The target is a phage tail assembly chaperone from Pseudomonas.

Target sequence: MTVKYAVFGEDGVLKSRLVKGIHEIPEAAMEVSESLWLRMTQETDGVWRLLADGTVEKTPLPPVATEVVIEAERAWRDGQMHLTQWLVDRHRDEQESTAMTLTPSEFAELQAFRQALRSWPQMPGFPHAQTRPAPPPWLFQQVE

Starting binder sequence: SRYDGMSFEEFQRELLRKYREYLQLLRRYEETKDEEIKQQLRDMEEELAEMREVYVRKYQEHYLNQ

This is the structural model for those sequences.
Amino acid sequence: MTVKYAVFGEDGVLKSRLVKGIHEIPEAAMEVSESLWLRMTQETDGVWRLLADGTVEKTPLPPVATEVVIEAERAWRDGQMHLTQWLVDRHRDEQESTAMTLTPSEFAELQAFRQALRSWPQMPGFPHAQTRPAPPPWLFQQVE
Amino acid sequence: SRYDGMSFEEFQRELLRKYREYLQLLRRYEETKDEEIKQQLRDMEEELAEMREVYVRKYQEHYLNQ
Repeated sequence: MTVKYAVFGEDGVLKSRLVKGIHEIPEAAMEVSESLWLRMTQETDGVWRLLADGTVEKTPLPPVATEVVIEAERAWRDGQMHLTQWLVDRHRDEQESTAMTLTPSEFAELQAFRQALRSWPQMPGFPHAQTRPAPPPWLFQQVE
Repeated sequence: SRYDGMSFEEFQRELLRKYREYLQLLRRYEETKDEEIKQQLRDMEEELAEMREVYVRKYQEHYLNQ
């Protein structure tokens, strides 16, 4: 994962998302977590703002058309695949060495989650966000 | 100006589609380190930044004019 940034305009509204090593990072840029960086692109049900206290919030929008909800859920799935790809790559690379970061059980859970993500658009609950495939609990507390 | 004729819903779909394309391209850059892909990512983020400004305007028009 490379370091991610966001730039907010004078009105506090999200202007740009940046990646260290790809974009020039202006002094005004704010470092953001990988998950926040993705949410700001994929969640179009609100306007992203930097508040005076330094927190980033999404101002809600009215309900959107079903077609937009479907596209948002596909984008969420693609984002989750993106967020987890480096774990798969690292595990594969570690099989060429003696050091394994994920246990066999953890890797199996990761692969099951990624398979559920691939199938998400065909699942009965799609496109309802509350029925999304659930990540393994350890994924948010990733150990290097 | 290309976006001025789009409905709010059409614009949201286009914005999401562009973000999906960006993520796919970013993945490819991370695998290859191809400098042409790096430049494409820069160009795409500039377009996305413009689209976000349009998004704010269309959101205000949609929300206030409903």

All structures and effects on binding described here are computed, and none has been tested by experiment.

## Design 1: Q12K

In the first helix of the binder, Q12 hydrogen bonds to the backbone of target T44 and rests against target V68. Its mutation to lysine is favored by the calculation, and this becomes the working design. K12 only grazes T44, the binder shifts on the target, and binder R42 loses its packing against target I22. These contacts do not explain the gain.

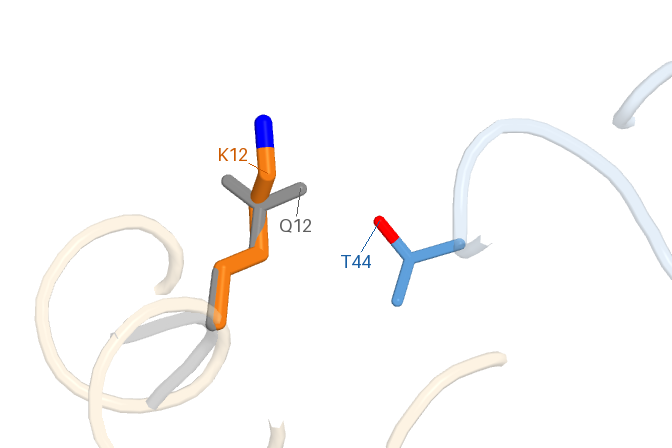
Q12K near target T44, with the old binder laid onto the new pose; in close-ups, the old side chain is gray, the new one orange and target residues blue. The close-ups each come from a single predicted structure, whose polar contacts are dashed; the discussion ignores those that don't recur across predictions.

## Design 2: Y22N/E45D/Y63F

Binder Y22 lies against target W37, and binder Y63 skims target V64 and V68. Binder E45 packs against target R17, forms a salt bridge with it and hydrogen bonds to its backbone. With all three mutated, predicted binding is reduced, and the working design stands. N22 scarcely reaches W37, while F63 packs against V64. D45 keeps the salt bridge and bonds to target H23, but gives up the other R17 contacts. Shortening either residue 22 or residue 45 could account for the loss.

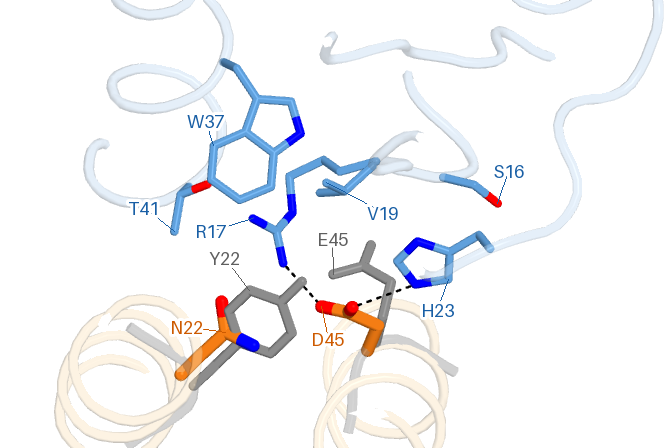
E45D and Y22N, with target S16, R17, V19, H23, W37 and T41.

## Design 3: E53A/H62W

In the binder's second helix, E53 brushes target K15, and H62 has no lasting contact with the target. Predicted binding is improved, so both mutations are carried forward. Neither new side chain engages the target steadily, but binder Y55 gains a hydrogen bond to target T44, binder Y59 meets target P63, and binder Q60 bonds to the backbone of target P62. The benefit may be indirect, arising from how the helix sits.

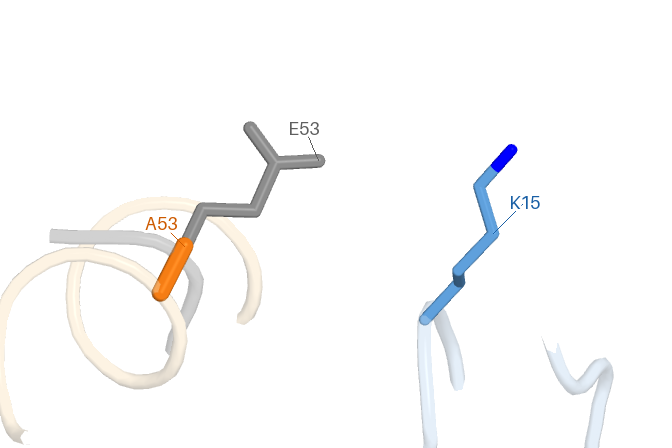
E53A beside target K15.

## Design 4: K12Q/L15V/L23E

Binder K12 and L15 make only glancing contact with target T44, whereas binder L23 packs against target W37 and L38. The calculation favors the triple mutation, which enters the working design. Q12 and V15 still only graze T44, but E23 forms a salt bridge with target R17 and a hydrogen bond to W37. Binder L16, E30 and R52 also gain packing. A carboxylate plausibly suits a site offering both an arginine and an indole NH, although its contribution is not isolated.

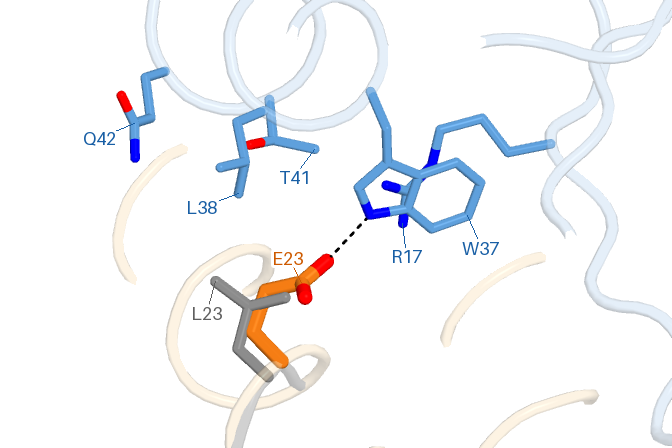
L23E among target R17, W37, L38, T41 and Q42.

## Design 5: E45W/Q60N

Binder E45 holds both the side chain and backbone of target R17. Binder Q60 bonds to the backbone of target P62 and lies along target P63 and V64. Mutating the pair greatly reduces predicted binding, and neither change is kept. No reliable bound arrangement emerges, so new contacts cannot be assigned. Tryptophan removes the charge that pairs with R17, and asparagine may be too short to reach P62.

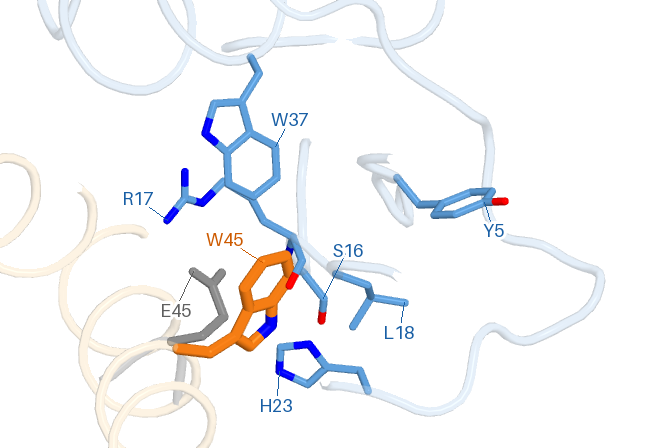
E45W laid onto the earlier pose, with target Y5, S16, R17, L18, H23 and W37.

## Design 6: S7N

S7 sits in a binder loop and makes no persistent contact with the target. With asparagine there, predicted binding is essentially unchanged, and the working design retains serine. N7 likewise stays off the target, which probably explains the indifference, although binder L64 picks up a contact with target V69.

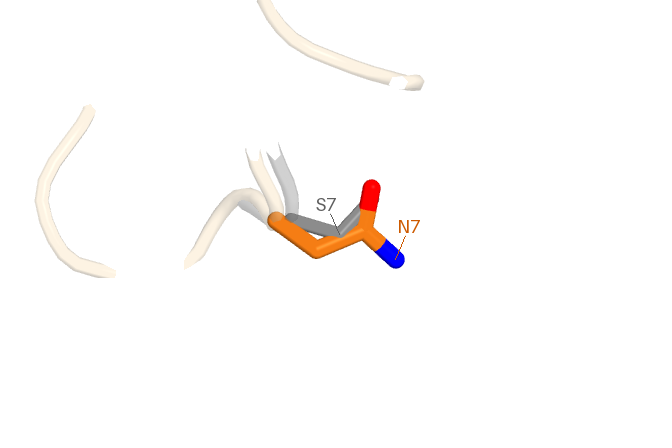
S7N, with the old binder laid onto the new pose and no target residue near enough to draw.

## Design 7: L41F/E45Q

Binder L41 packs against I22 in a target loop, one helical turn from the salt bridge between binder E45 and target R17. This design is strongly disfavored by the calculation and is set aside. The binder cannot be placed with confidence. Glutamine preserves the size of glutamate but not its charge, and phenylalanine may crowd I22; either could be responsible.

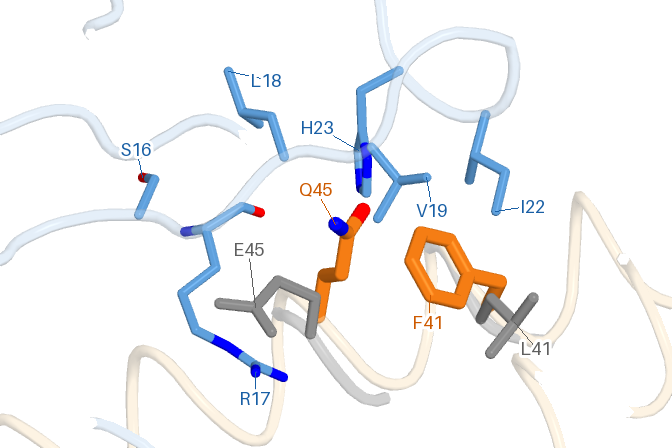
E45Q and L41F laid onto the earlier pose, with target S16, R17, L18, V19, I22 and H23.

## Design 8: Y29H/R42K

Binder Y29 and R42 both touch target I22, and R42 also bonds to its backbone and packs against target H23. The mutations reduce predicted binding and are not retained. H29 only skims I22, while K42 keeps its I22 packing but loses the hydrogen bond and the H23 contact. Binder K38 also loses its bond to the backbone of target G21. Lysine may be a poor substitute for the broader guanidinium group along this loop.

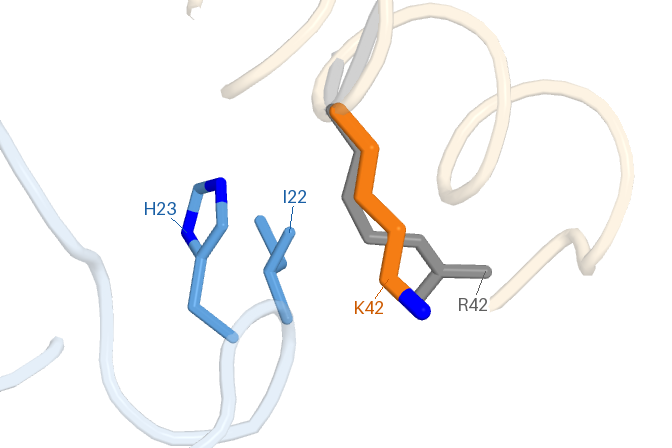
R42K beside target I22 and H23.

## Design 9: E23Y/Q60F

Aromatic rings replace binder E23, which pairs with target R17 and bonds to target W37, and binder Q60, which bonds to the backbone of target P62. Predicted binding is sharply reduced, leaving the working design as it is. The modeled complex is too uncertain to show new contacts. Loss of the salt bridge, loss of the backbone bond and added bulk are all possible causes.

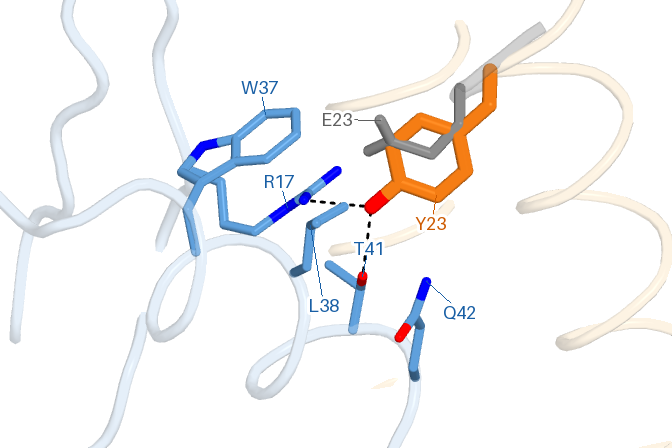
E23Y with target R17, W37, L38, T41 and Q42.

## Design 10: E30D/L41Y

Binder E30 touches and hydrogen bonds to target T2, while binder L41 rests on target I22. The calculation strongly disfavors the two mutations, and they are dropped. It gives no dependable placement of the binder. Aspartate might fall short of T2, or tyrosine might not fit the space that leucine occupies.

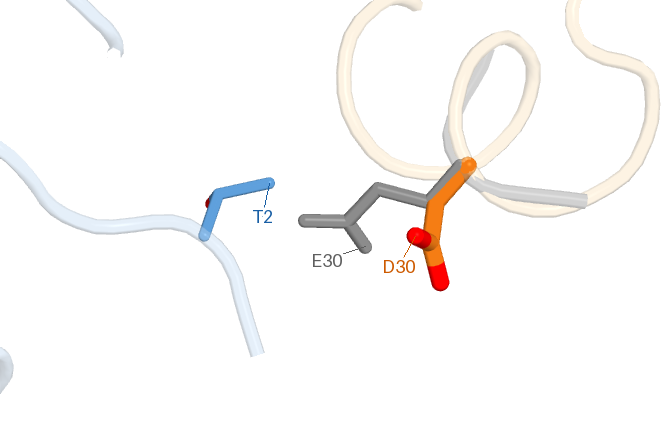
E30D laid onto the earlier pose, near target T2.

## Design 11: K38H/A49D

Binder K38 bonds to the backbone of target G21 and packs against target I22, and binder A49 lightly touches target K15. Here predicted binding is greatly reduced, so both residues stay as they were. The bound geometry is unresolved. Histidine may lack the reach of lysine, while aspartate may place a charge where there is room only for a small side chain.

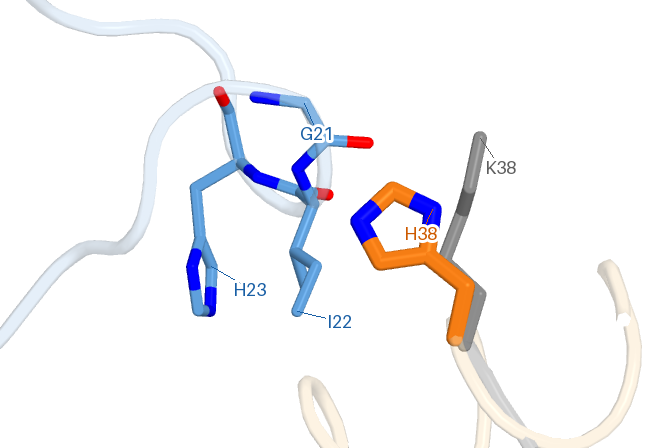
K38H laid onto the earlier pose, with target G21, I22 and H23.

## Design 12: Y63L/L64M

Near the binder's C terminus, Y63 lies against target P63 and V64, and binder L64 also contacts V64. The double mutation is disfavored by the calculation and is not adopted. Both new residues still meet V64, but L63 no longer packs against P63. Aromatic rings often stack well on proline, so removal of the tyrosine is a plausible cause.

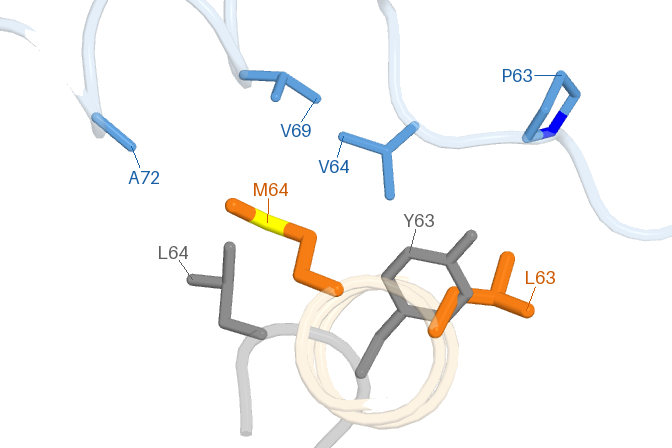
L64M and Y63L, with target P63, V64, V69 and A72.

## Design 13: Q12S/K38H/E45Y

Binder Q12 grazes target T44, binder K38 engages target G21 and I22, and binder E45 pairs with target R17. Together the mutations cause a large reduction in predicted binding, and none is kept. With no trustworthy model of the complex, the cause remains open, though disturbing the G21 loop and the R17 salt bridge at once is a likely contributor.

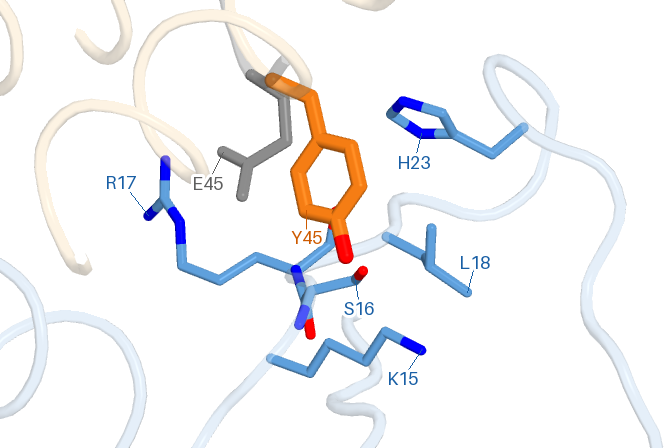
E45Y laid onto the earlier pose, with target K15, S16, R17, L18 and H23.

## Design 14: L41K/E45I

Binder L41 makes a nonpolar contact with target I22, and binder E45 a charged one with target R17. Reversing that pattern is strongly disfavored by the calculation, and the working design is retained. The binder's position is uncertain. In the earlier arrangement, a charge would face isoleucine and a hydrocarbon would face arginine, presumably a poor match at both sites.

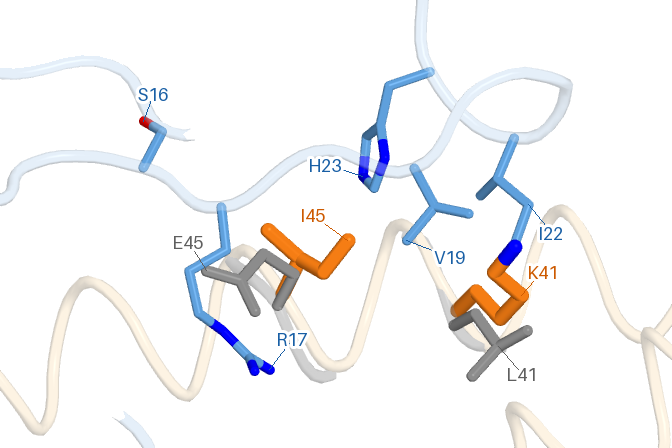
E45I and L41K laid onto the earlier pose, with target S16, R17, V19, I22 and H23.

## Design 15: E45Q/R52H

Binder R52 packs against target L14 and bonds to the backbone of target K15, but lies near the like charge of target R17, the partner of binder E45. Predicted binding is much reduced by the two mutations, which are discarded. No clear binding mode is found. Any relief of repulsion appears to be outweighed by loss of the salt bridge, of arginine's reach, or of both.

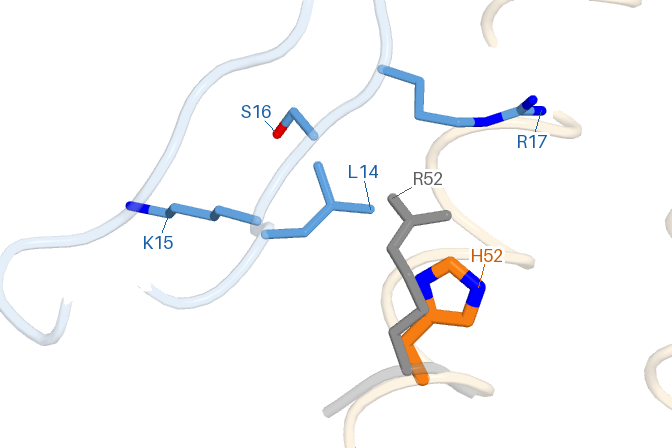
R52H laid onto the earlier pose, with target L14, K15, S16 and R17.

## Design 16: Y55Q

Binder Y55 hydrogen bonds to the backbone and side chain of target T44 and packs against target T44 and L61. Glutamine improves predicted binding and joins the working design. Q55 keeps only the backbone bond and the L61 contact, but binder Q12 now bonds to the T44 backbone, and binder V15 and Y19 pack against T44. The smaller side chain may let the first helix settle closer to this target loop.

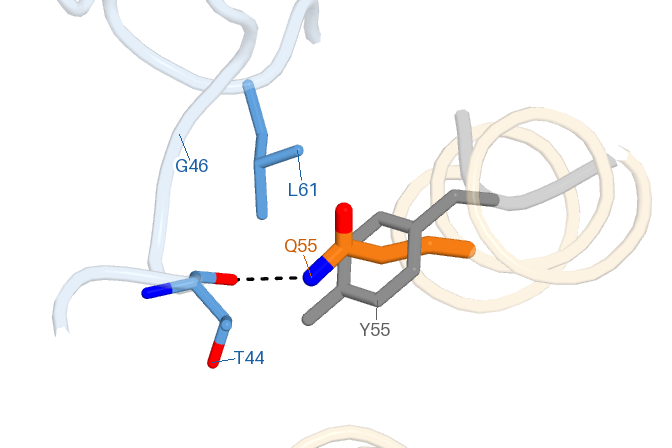
Y55Q with target T44, G46 and L61.

## Design 17: Q12K/E23L

At this stage, binder Q12 bonds to the backbone of target T44, while binder E23 bonds to target W37 and touches target T41. Returning to lysine and leucine is disfavored by the calculation, so Q12 and E23 remain. K12 has no steady contact, and L23 packs against target W37 and L38. Binder Y19 loses its packing with target R17, and binder E30 its hold on target T2. The lost hydrogen bonds may explain the result, but since Q12K is favored in design 1, either E23L dominates or the effect of lysine depends on its surroundings.

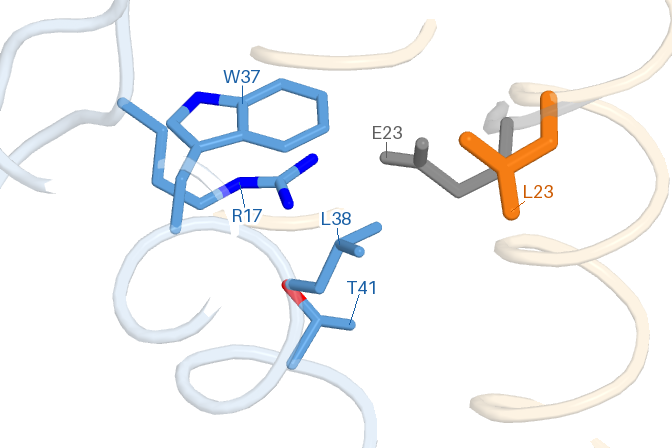
E23L with target R17, W37, L38 and T41.

## Design 18: Y29H

Binder Y29, which rests against target I22, is now mutated alone. Predicted binding is about the same, and tyrosine is kept. H29 also packs against I22, so either ring seems adequate. This points to R42K as the likelier liability in design 8, although the working design has since changed at position 55.

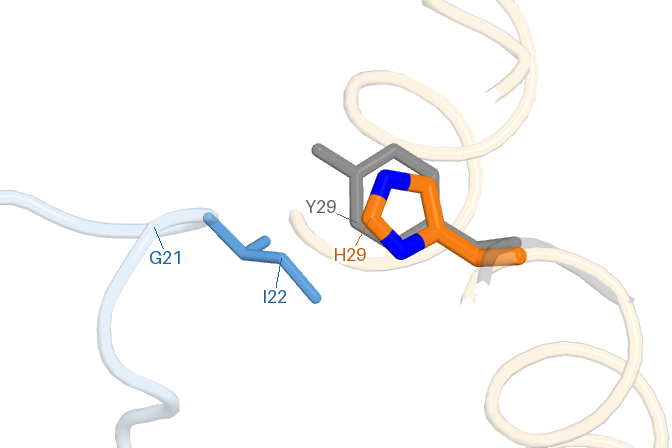
Y29H beside target G21 and I22.

## Design 19: Q60R

Binder Q60 hydrogen bonds to the backbone at target P62 and P63 and packs against P63. The calculation strongly disfavors arginine, and glutamine stays. R60 lies against target V64 without those bonds, and binder Y59 loses its packing with P62. The glutamine amide appears well matched to this backbone, suggesting that its removal may also contribute in designs 5 and 9.

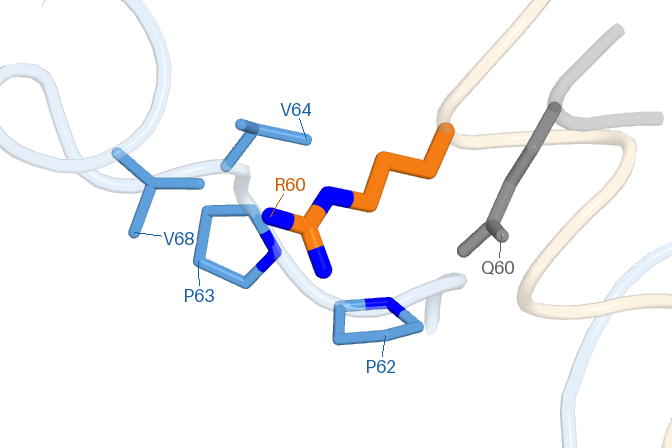
Q60R with target P62, P63, V64 and V68.

## The final design and the target's preferences

Design 16 is the best overall, with predicted binding greatly improved over the start and a confidently modeled interface. It carries L15V/L23E/E53A/Y55Q/H62W, with position 12 restored to glutamine.

Final binder sequence: SRYDGMSFEEFQREVLRKYREYEQLLRRYEETKDEEIKQQLRDMEEELAEMRAVQVRKYQEWYLNQ

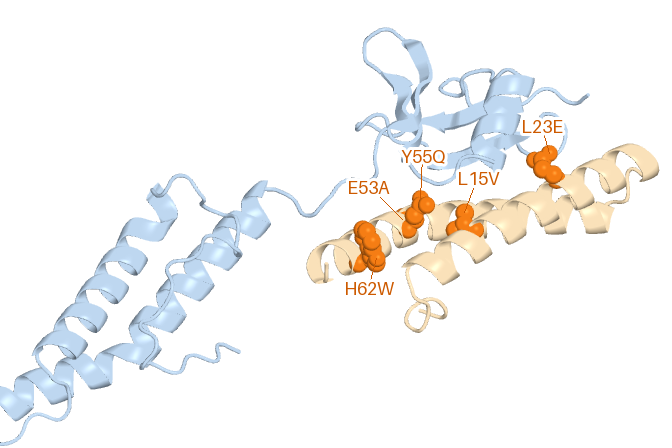
The final complex, with the target pale blue, the binder pale orange and side chains that differ from the start as orange spheres.

The predictions favor a binder that reaches the target's backbone with long polar side chains. Binder K38 and R42 bond to target G21 and I22, binder E45 and R52 to target R17 and K15, binder Q12 and Q55 to target T44, and binder Q60 to target P62 and P63. Single mutations support glutamine over arginine at position 60 and over tyrosine at position 55. Glutamate appears preferred at 45, where it also complements the charge of R17, and at 23, beside target W37, though neither position is mutated alone.

Packing surrounds these bonds. The favored arrangement places binder L41 and a ring at position 29, tyrosine or histidine, against target I22. Binder V15, L16 and Y19 gather around target T44, binder Y22 meets target W37, and the binder's aromatic F8, Y59 and Y63 line the target loop from L61 to P63.

The calculations argue most directly against arginine at binder position 60. On the weaker evidence of combined mutations, they also discourage shortening or neutralizing binder E45, placing an aromatic or positively charged residue at 41, shortening the basic side chains at 38, 42 and 52, and removing the rings at 22 and 63.